The target was a LexA family protein from Bradyrhizobium, or possibly one domain of it. The site was a mostly helical surface with a short loop, where aromatic and aliphatic side chains lay among charged ones. All structures and binding effects described here were predicted by a model, and none was measured experimentally.

Target sequence: MSQKSGARFTEKQGHYLAFIYTYSHMFGRPPAEADMRRHFGVSPPSVHQMIVTLERNGLIRRRADTPRSIEILVRPENLPILSWLGIKPSKSL

Starting antibody Fv: VH: DVQLKQSGSSLVQPSQSLSVTCTVSGFSLSNSFIHWVRQSPGKGLEWLGVIFPSGLTYYNAAFISRLSITKDNSKSQVFFKMNSLQARDTAIYYCARTKITFGKGSGMEYWGQGTSVTVSS VL: DIQVTQTPSSLSASLGGKVTITCKTSQDISKYLAWYQHKPGKGPRLLIHYASTLAPGIPSRFSGSGSGRDYSFSISNLEPEDIATYYCLQQRGDPTFGGGTKLEIK

Predicted starting complex, target first:
């Protein structure tokens, strides 16, 4: 469903978008699915399913046969990066 | 004012460990990347690793077996530890900050004063 | 594993002149390249990021350009405080510095 005023996403989807942004900011290239598995501590099917959902919802673009091809389609200023990174690593959020 | 203040210079015996503390002010560790970089005679600058705002770490592959970066956000401190030092590890060690921005690419805009480390031969 | 070849390794130039330093990479780095000035006794100073964007407070006599695998950095109107070693840094993969360029003013 298209947005009238901009893209919307769930809190969990936002955490994935924030990680993709900060990883790309640091390394100048998108994370691989393995990097997301390491960061979120989840199974490979869970990461892949989320990536497919983000693409289906128009939040990212990617090339299916090309690793590290994720492009975020949401403007970075609309990402709640600080609140969605889980920024206290010794504590649960 | 953004500052990164490092613990003082060290003389280290071969095979011993180095520990450097980087204490930050003027920003939160929860919204910044902290890098470690060294300058050694003959090699210039080498990137050693980074700790993410989330606490996730990435290390230079040449150092991964003997390097540990941790932090305590509430104390505004980042802890660098490197094991099994040898003479080739004699260098000035720096911590440096990259701020999360909404633009493309960013560098290490703010640096600590450096910690001179000499490994006796 | 992105290799960075920085040339020249040293350089001598006159006050008021212009110098150019290059960095070539083993892979396309899509402008994820920064330039640093390093003087003895101080931490490096960020001059340029994203190939051509001046860092805050850096004078426009410093400039950068390039794309793909080929990047250039120039200082025009050289001043005595420009005596330093200059480094490029790629951040497309695991960060890698160039070998450095020592600038002297004759």
């Amino acid at each position: 469903m298209s947005q009238k005023s901009g893209a919307r996403f769930t809190e969990k989807q936002g955490h994935y978008l924030a990680f993709i942004y900060t990883y790309s900011h640091m390394f100048g290239r998108p994370p691989a699915e393995a990097d997301m598995r390491r960061h979120f501590g989840v199974s490979p099917p869970s990461v892949h399913q989320m990536i497919v959902t983000l693409e289906r919802n128009g939040l990212i673009r990617r090339r299916a046969d090309t690793p590290r091809s994720i492009e975020i389609l949401v403007r970075p200023e609309n990402l709640p990066i600080l609140s969605w990174l889980g920024i206290k690593p010794s504590k649960s959020l | 004012d953004v500052q990164l203040k490092q613990s003082g210079s060290s003389l280290v015996q071969p095979s011993q460990s180095l520990s450097v503390t980087c204490t930050v002010s003027g920003f939160s560790l929860s919204n910044s990347f902290i890098h470690w970089v060294r300058q050694s005679p003959g090699k210039g600058l080498e990137w050693l690793g980074v700790i993410f705002p989330s606490g996730l770490t990435y290390y230079n592959a040449a150092f991964i077996s003997r390097l540990s970066i941790t932090k305590d956000n509430s104390k505004s401190q980042v802890f660098f530890k490197m094991n099994s030092l040898q003479a080739r590890d004699t260098a000035i060690y720096y911590c440096a900050r990259t701020k999360i921005t909404f633009g493309k690419g960013s560098g290490m805009e703010y640096w600590g004063q450096g910690t001179s480390v000499t490994v006796s031969s | 594993d992105i290799q960075v070849t920085q040339t020249p390794s040293s350089l001598s130039a006159s006050l008021g002149g212009k110098v150019t330093i290059t960095c070539k990479t083993s892979q396309d780095i899509s402008k994820y390249l920064a330039w640093y000035q390093h003087k003895p006794g101080k931490g490096p100073r960020l001059l340029i990021h994203y190939a051509s964007t001046l860092a805050p407070g850096i004078p426009s006599r410093f400039s950068g350009s390039g794309s793909g695998r080929d990047y250039s950095f120039s200082i025009s109107n050289l001043e005595p405080e420009d005596i330093a070693t200059y480094y490029c840094l790629q951040q497309r993969g695991d960060p890698t510095f160039g070998g450095g360029t020592k600038l002297e003013i004759k």

Heavy-chain residues carry the prefix H:, light-chain residues L:, and target residues no prefix. Numbering is sequential along each chain and follows no antibody scheme. Each trial altered the best design so far, called the parent, and was compared with it.

Trial 1 made the substitution H:F33G in CDR-H1, where the phenylalanine had rested against T22 and M26. The variant scored far below the parent. The model could not place it reliably, but glycine has no side chain, so the loss of the ring's nonpolar contacts was a likely cause.

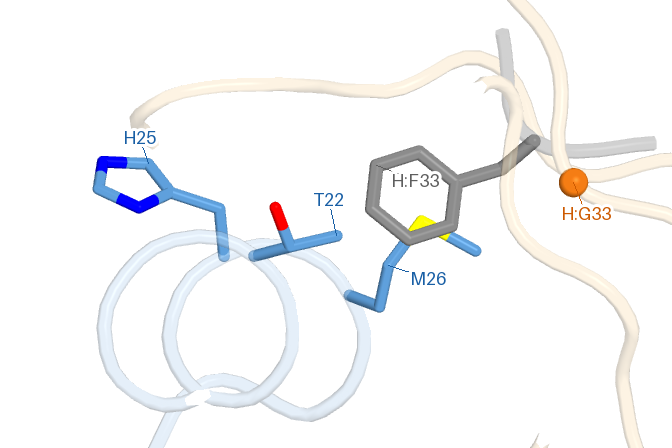
H:F33G beside T22, H25 and M26, with the old side chain in gray, the new residue in orange and target residues in blue. Only one of the repeated predictions is pictured each time, with dashes for its possible hydrogen bonds; the description keeps to bonds found in a majority of the models.

Trial 2 introduced L:G93I in CDR-L3, at a glycine that only grazed F27 and R29. The substitution was predicted to weaken binding. No dependable structure emerged; a branched side chain may have crowded the loop or disfavored a backbone shape open to glycine.

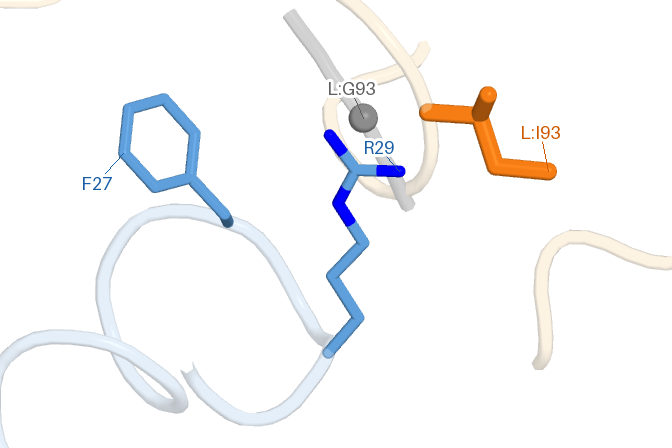
L:G93I with target residues F27 and R29.

Trial 3 combined H:F33V, at the ring contacting T22 and M26, with H:G103F, at a CDR-H3 position brushing Y21 and H25. By the model, this variant was much less likely to bind, and its placement was uncertain. Valine may have been too small to replace the ring, consistent with trial 1, although H:G103F could also have contributed.

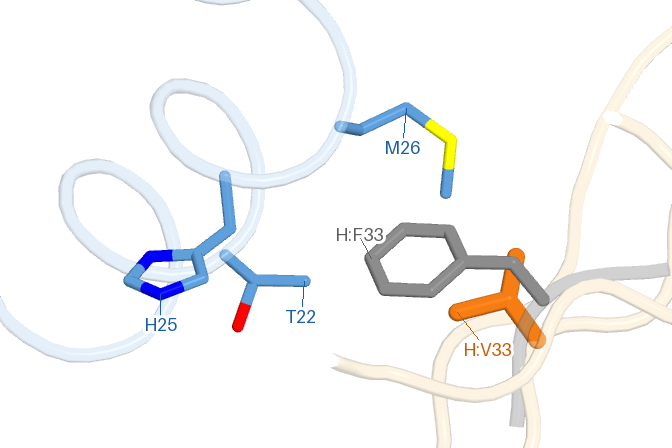
H:F33V with target residues T22, H25 and M26.

Trial 4 paired H:S30D in CDR-H1 with L:R92E in CDR-L3. The serine had no lasting target contact, while the arginine lay against the similarly charged R29. The pair was predicted to be strongly deleterious and gave no reliable complex. Reversing the charge might have relieved repulsion, but any such gain was apparently outweighed by lost arginine packing, the new aspartate, or both.

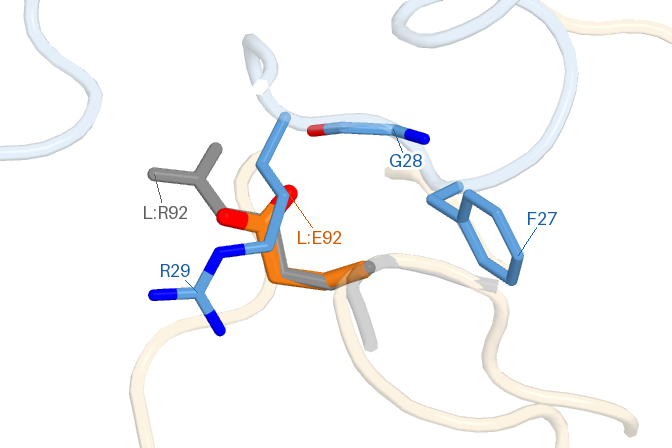
L:R92E laid onto the parent's pose near F27, G28 and R29.

Trial 5 tested H:F52Y in CDR-H2, where the ring sat among Y23, M26 and F27. The change was expected to reduce affinity sharply, and the new contacts could not be established. Tyrosine adds only a hydroxyl, which suggested that this largely nonpolar cluster offered it too little room or no hydrogen-bond partner.

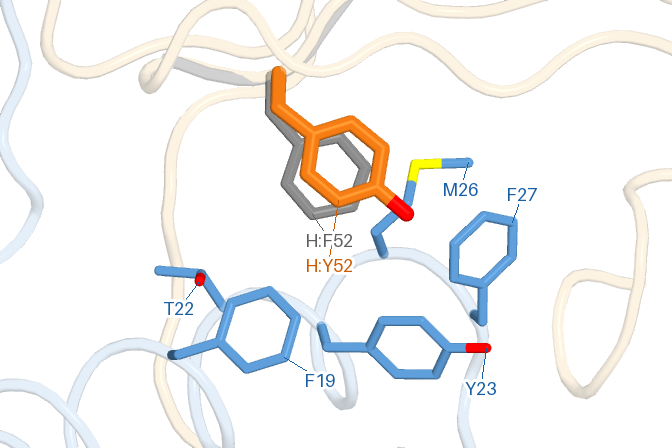
H:F52Y laid onto the parent's pose among Y23, M26 and F27.

Trial 6 joined H:S54Q, at a CDR-H2 serine in glancing contact with H39 and I87, to L:R92N, at the arginine beside R29. The variant scored below the parent, with no well-defined binding mode. Both replacements of L:R92 had now accompanied a predicted loss, but neither was tested alone, so the arginine's importance remained unsettled.

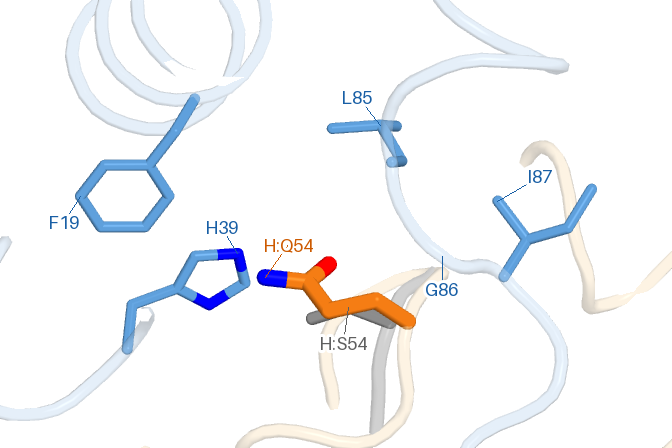
H:S54Q laid onto the parent's pose near F19, H39, L85 and I87.

Trial 7 placed H:S106Y in CDR-H3, where the serine lightly touched H25. Binding was predicted to weaken greatly. The model left the complex unresolved, though a plausible explanation was that a bulky ring did not fit this close to the target helix.

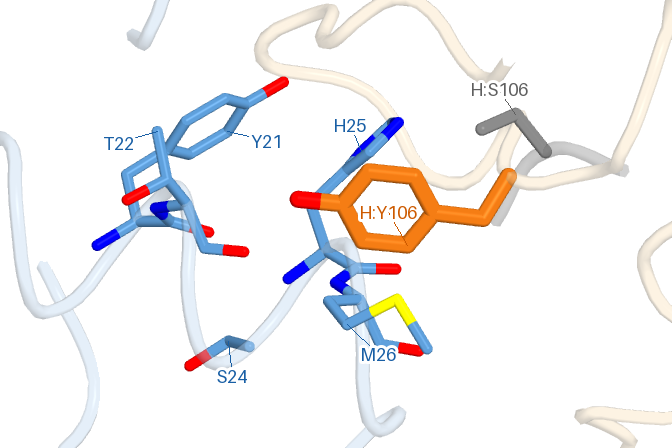
H:S106Y laid onto the parent's pose near Y21, H25 and M26.

Trial 8, still on the starting design, made L:Q91K in CDR-L3. The glutamine's backbone had formed a hydrogen bond with the backbone of G28. The substitution was predicted to be beneficial, and the variant became the parent. In place of that bond, the lysine side chain bonded to the backbone of H25. Carbonyls near the end of a helix often lack partners, and a long, positively charged donor probably suited this one.

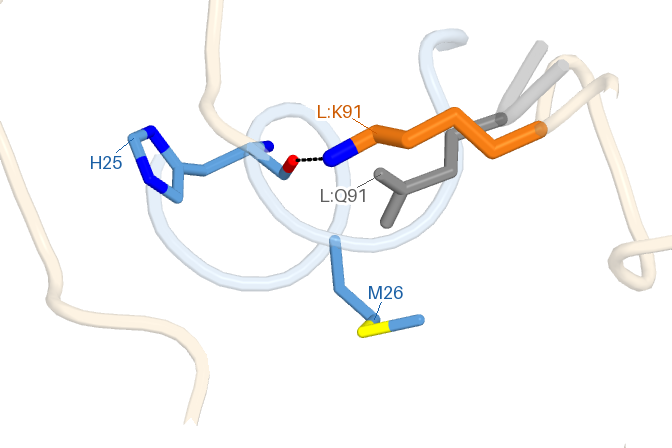
L:Q91K with target residues H25 and M26.

Trial 9 changed CDR-H2 with H:F52W and H:S54F. In the new parent, H:F52 still contacted Y23, M26 and F27, and H:S54 lay against W84. The variant scored far below that parent and could not be positioned with confidence. Either larger side chain might have crowded the interface, and this trial alone could not distinguish them.

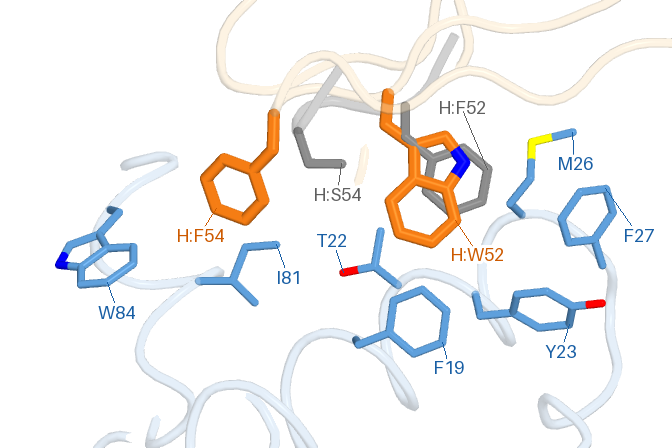
H:F52W and H:S54F with target residues including Y23, M26, F27 and W84.

Trial 10 tested H:F52M, replacing the ring against Y23, M26 and F27 with a flexible nonpolar chain. The model rated the variant less likely to bind. Methionine contacted F19 and T22 instead, which suggested that hydrophobicity was insufficient and that the original cluster favored the flat shape of phenylalanine.

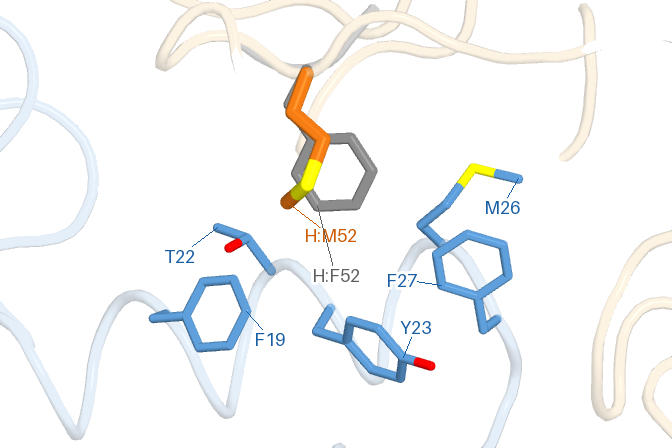
H:F52M with target residues F19, T22, Y23, M26 and F27.

Trial 11 introduced H:G55T at a CDR-H2 glycine with no persistent target contact. The substitution was predicted to be roughly neutral and was not kept. Threonine also failed to engage the target, probably explaining why so little changed.

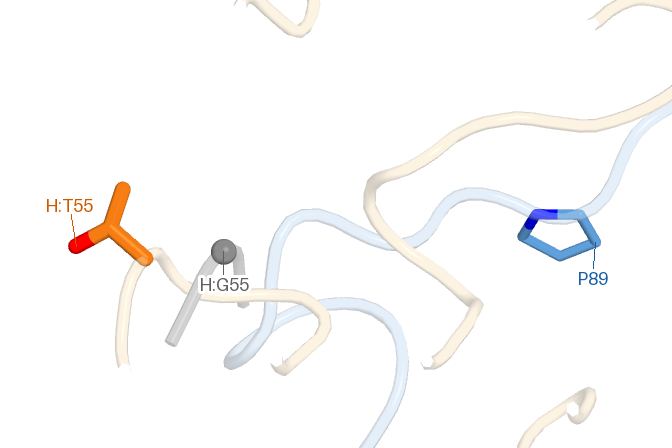
H:G55T with target residue P89.

Trial 12 combined H:F52K, at the ring facing Y23, M26 and F27, with L:Y32E, at a CDR-L1 tyrosine resting on G28. Together they were expected to reduce affinity greatly. No trustworthy structure was obtained. Burying lysine among nonpolar groups was probably costly, but its effect could not be separated from that of exchanging the tyrosine for an acid.

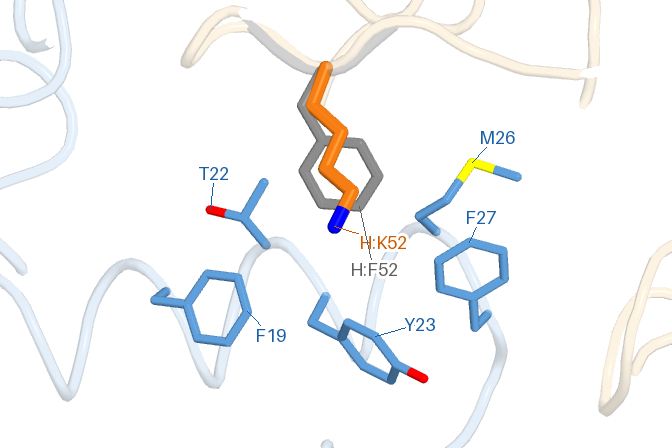
H:F52K laid onto the parent's pose among Y23, M26 and F27.

Trial 13 made H:S54F alone, at the serine adjoining W84. It was predicted to strengthen binding and was carried forward with L:Q91K. The new ring contacted F19, T22, H39 and L85, probably burying surface that serine was too small to cover. Because trial 9 had used the same parent, the comparison pointed to H:F52W as the damaging member of that pair.

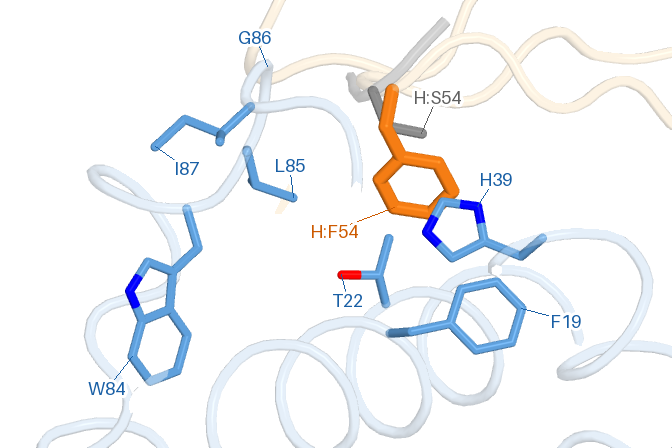
H:S54F with target residues including F19, T22, H39, W84 and L85.

Trial 14 paired H:N31Y in CDR-H1 with H:L56Y in CDR-H2. The asparagine had just reached L85, while the leucine lay against F19, R38 and H39. The variant scored above the parent and replaced it.

H:Y31 now packed against L85. H:Y56 kept the leucine's contacts, added Y23, and formed hydrogen bonds with D35 and R38. Elsewhere, L:K91 gained a bond to the backbone of M26 and L:R92 to that of G28, while H:Y58 lost contact with Y23. Tyrosine, with its ring and polar tip, plausibly suited H:56 because aromatic and charged target residues met there, but neither substitution could be credited alone.

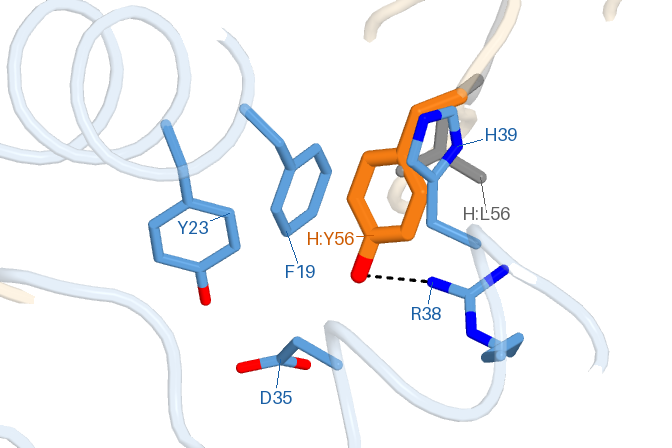
H:L56Y with target residues F19, Y23, D35, R38 and H39.

Trial 15 introduced L:P95W at a CDR-L3 proline resting on F27. The variant scored about level with the parent, which was retained. Tryptophan contacted M26 and F27 and donated a hydrogen bond to the M26 backbone, and H:T98 also reached M26. However, L:K91 lost its bonds to H25 and M26, and H:F102 parted from E77. The gains and losses appeared to cancel.

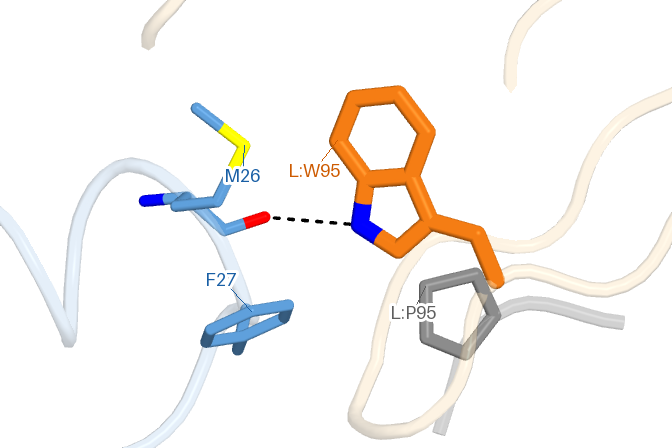
L:P95W with target residues M26 and F27.

The best design was therefore that of trial 14, carrying H:N31Y, H:S54F, H:L56Y and L:Q91K. It scored far above the starting design, and its interface was predicted with confidence.

Final sequence: VH: DVQLKQSGSSLVQPSQSLSVTCTVSGFSLSYSFIHWVRQSPGKGLEWLGVIFPFGYTYYNAAFISRLSITKDNSKSQVFFKMNSLQARDTAIYYCARTKITFGKGSGMEYWGQGTSVTVSS VL: DIQVTQTPSSLSASLGGKVTITCKTSQDISKYLAWYQHKPGKGPRLLIHYASTLAPGIPSRFSGSGSGRDYSFSISNLEPEDIATYYCLQKRGDPTFGGGTKLEIK

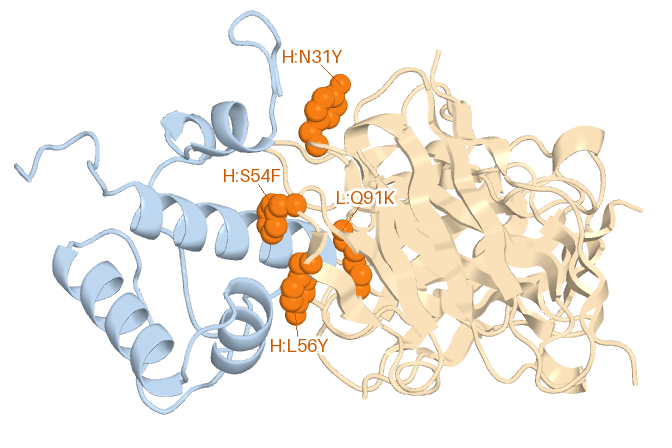
The whole final complex, with the target in pale blue, the binder in pale orange and side chains differing from the start as orange spheres.

Against this target, the predictions favored an aromatic core over the helical patch around T22, Y23, M26 and F27. At H:52, phenylalanine was preferred to tyrosine, methionine and, by inference, tryptophan. H:33 also appeared to need its ring. Beside this core, the model favored phenylalanine at H:54 to cover F19, T22 and H39. It also favored tyrosines at H:31 and H:56, tested only together, with the first against L85 and the second spanning the aromatic patch and the charged D35 and R38. On the light chain, a long hydrogen-bond donor, lysine at L:91, suited the backbone of H25 and M26.

The predictions argued against shrinking H:F33, altering the shape or polarity of H:F52, and placing bulky side chains at H:106 or L:93. They gave no support to replacing L:R92 merely because it lay near a like charge. Nor did they reward enlarging H:55, which made no target contact, or adding contacts at L:95 at the expense of existing ones.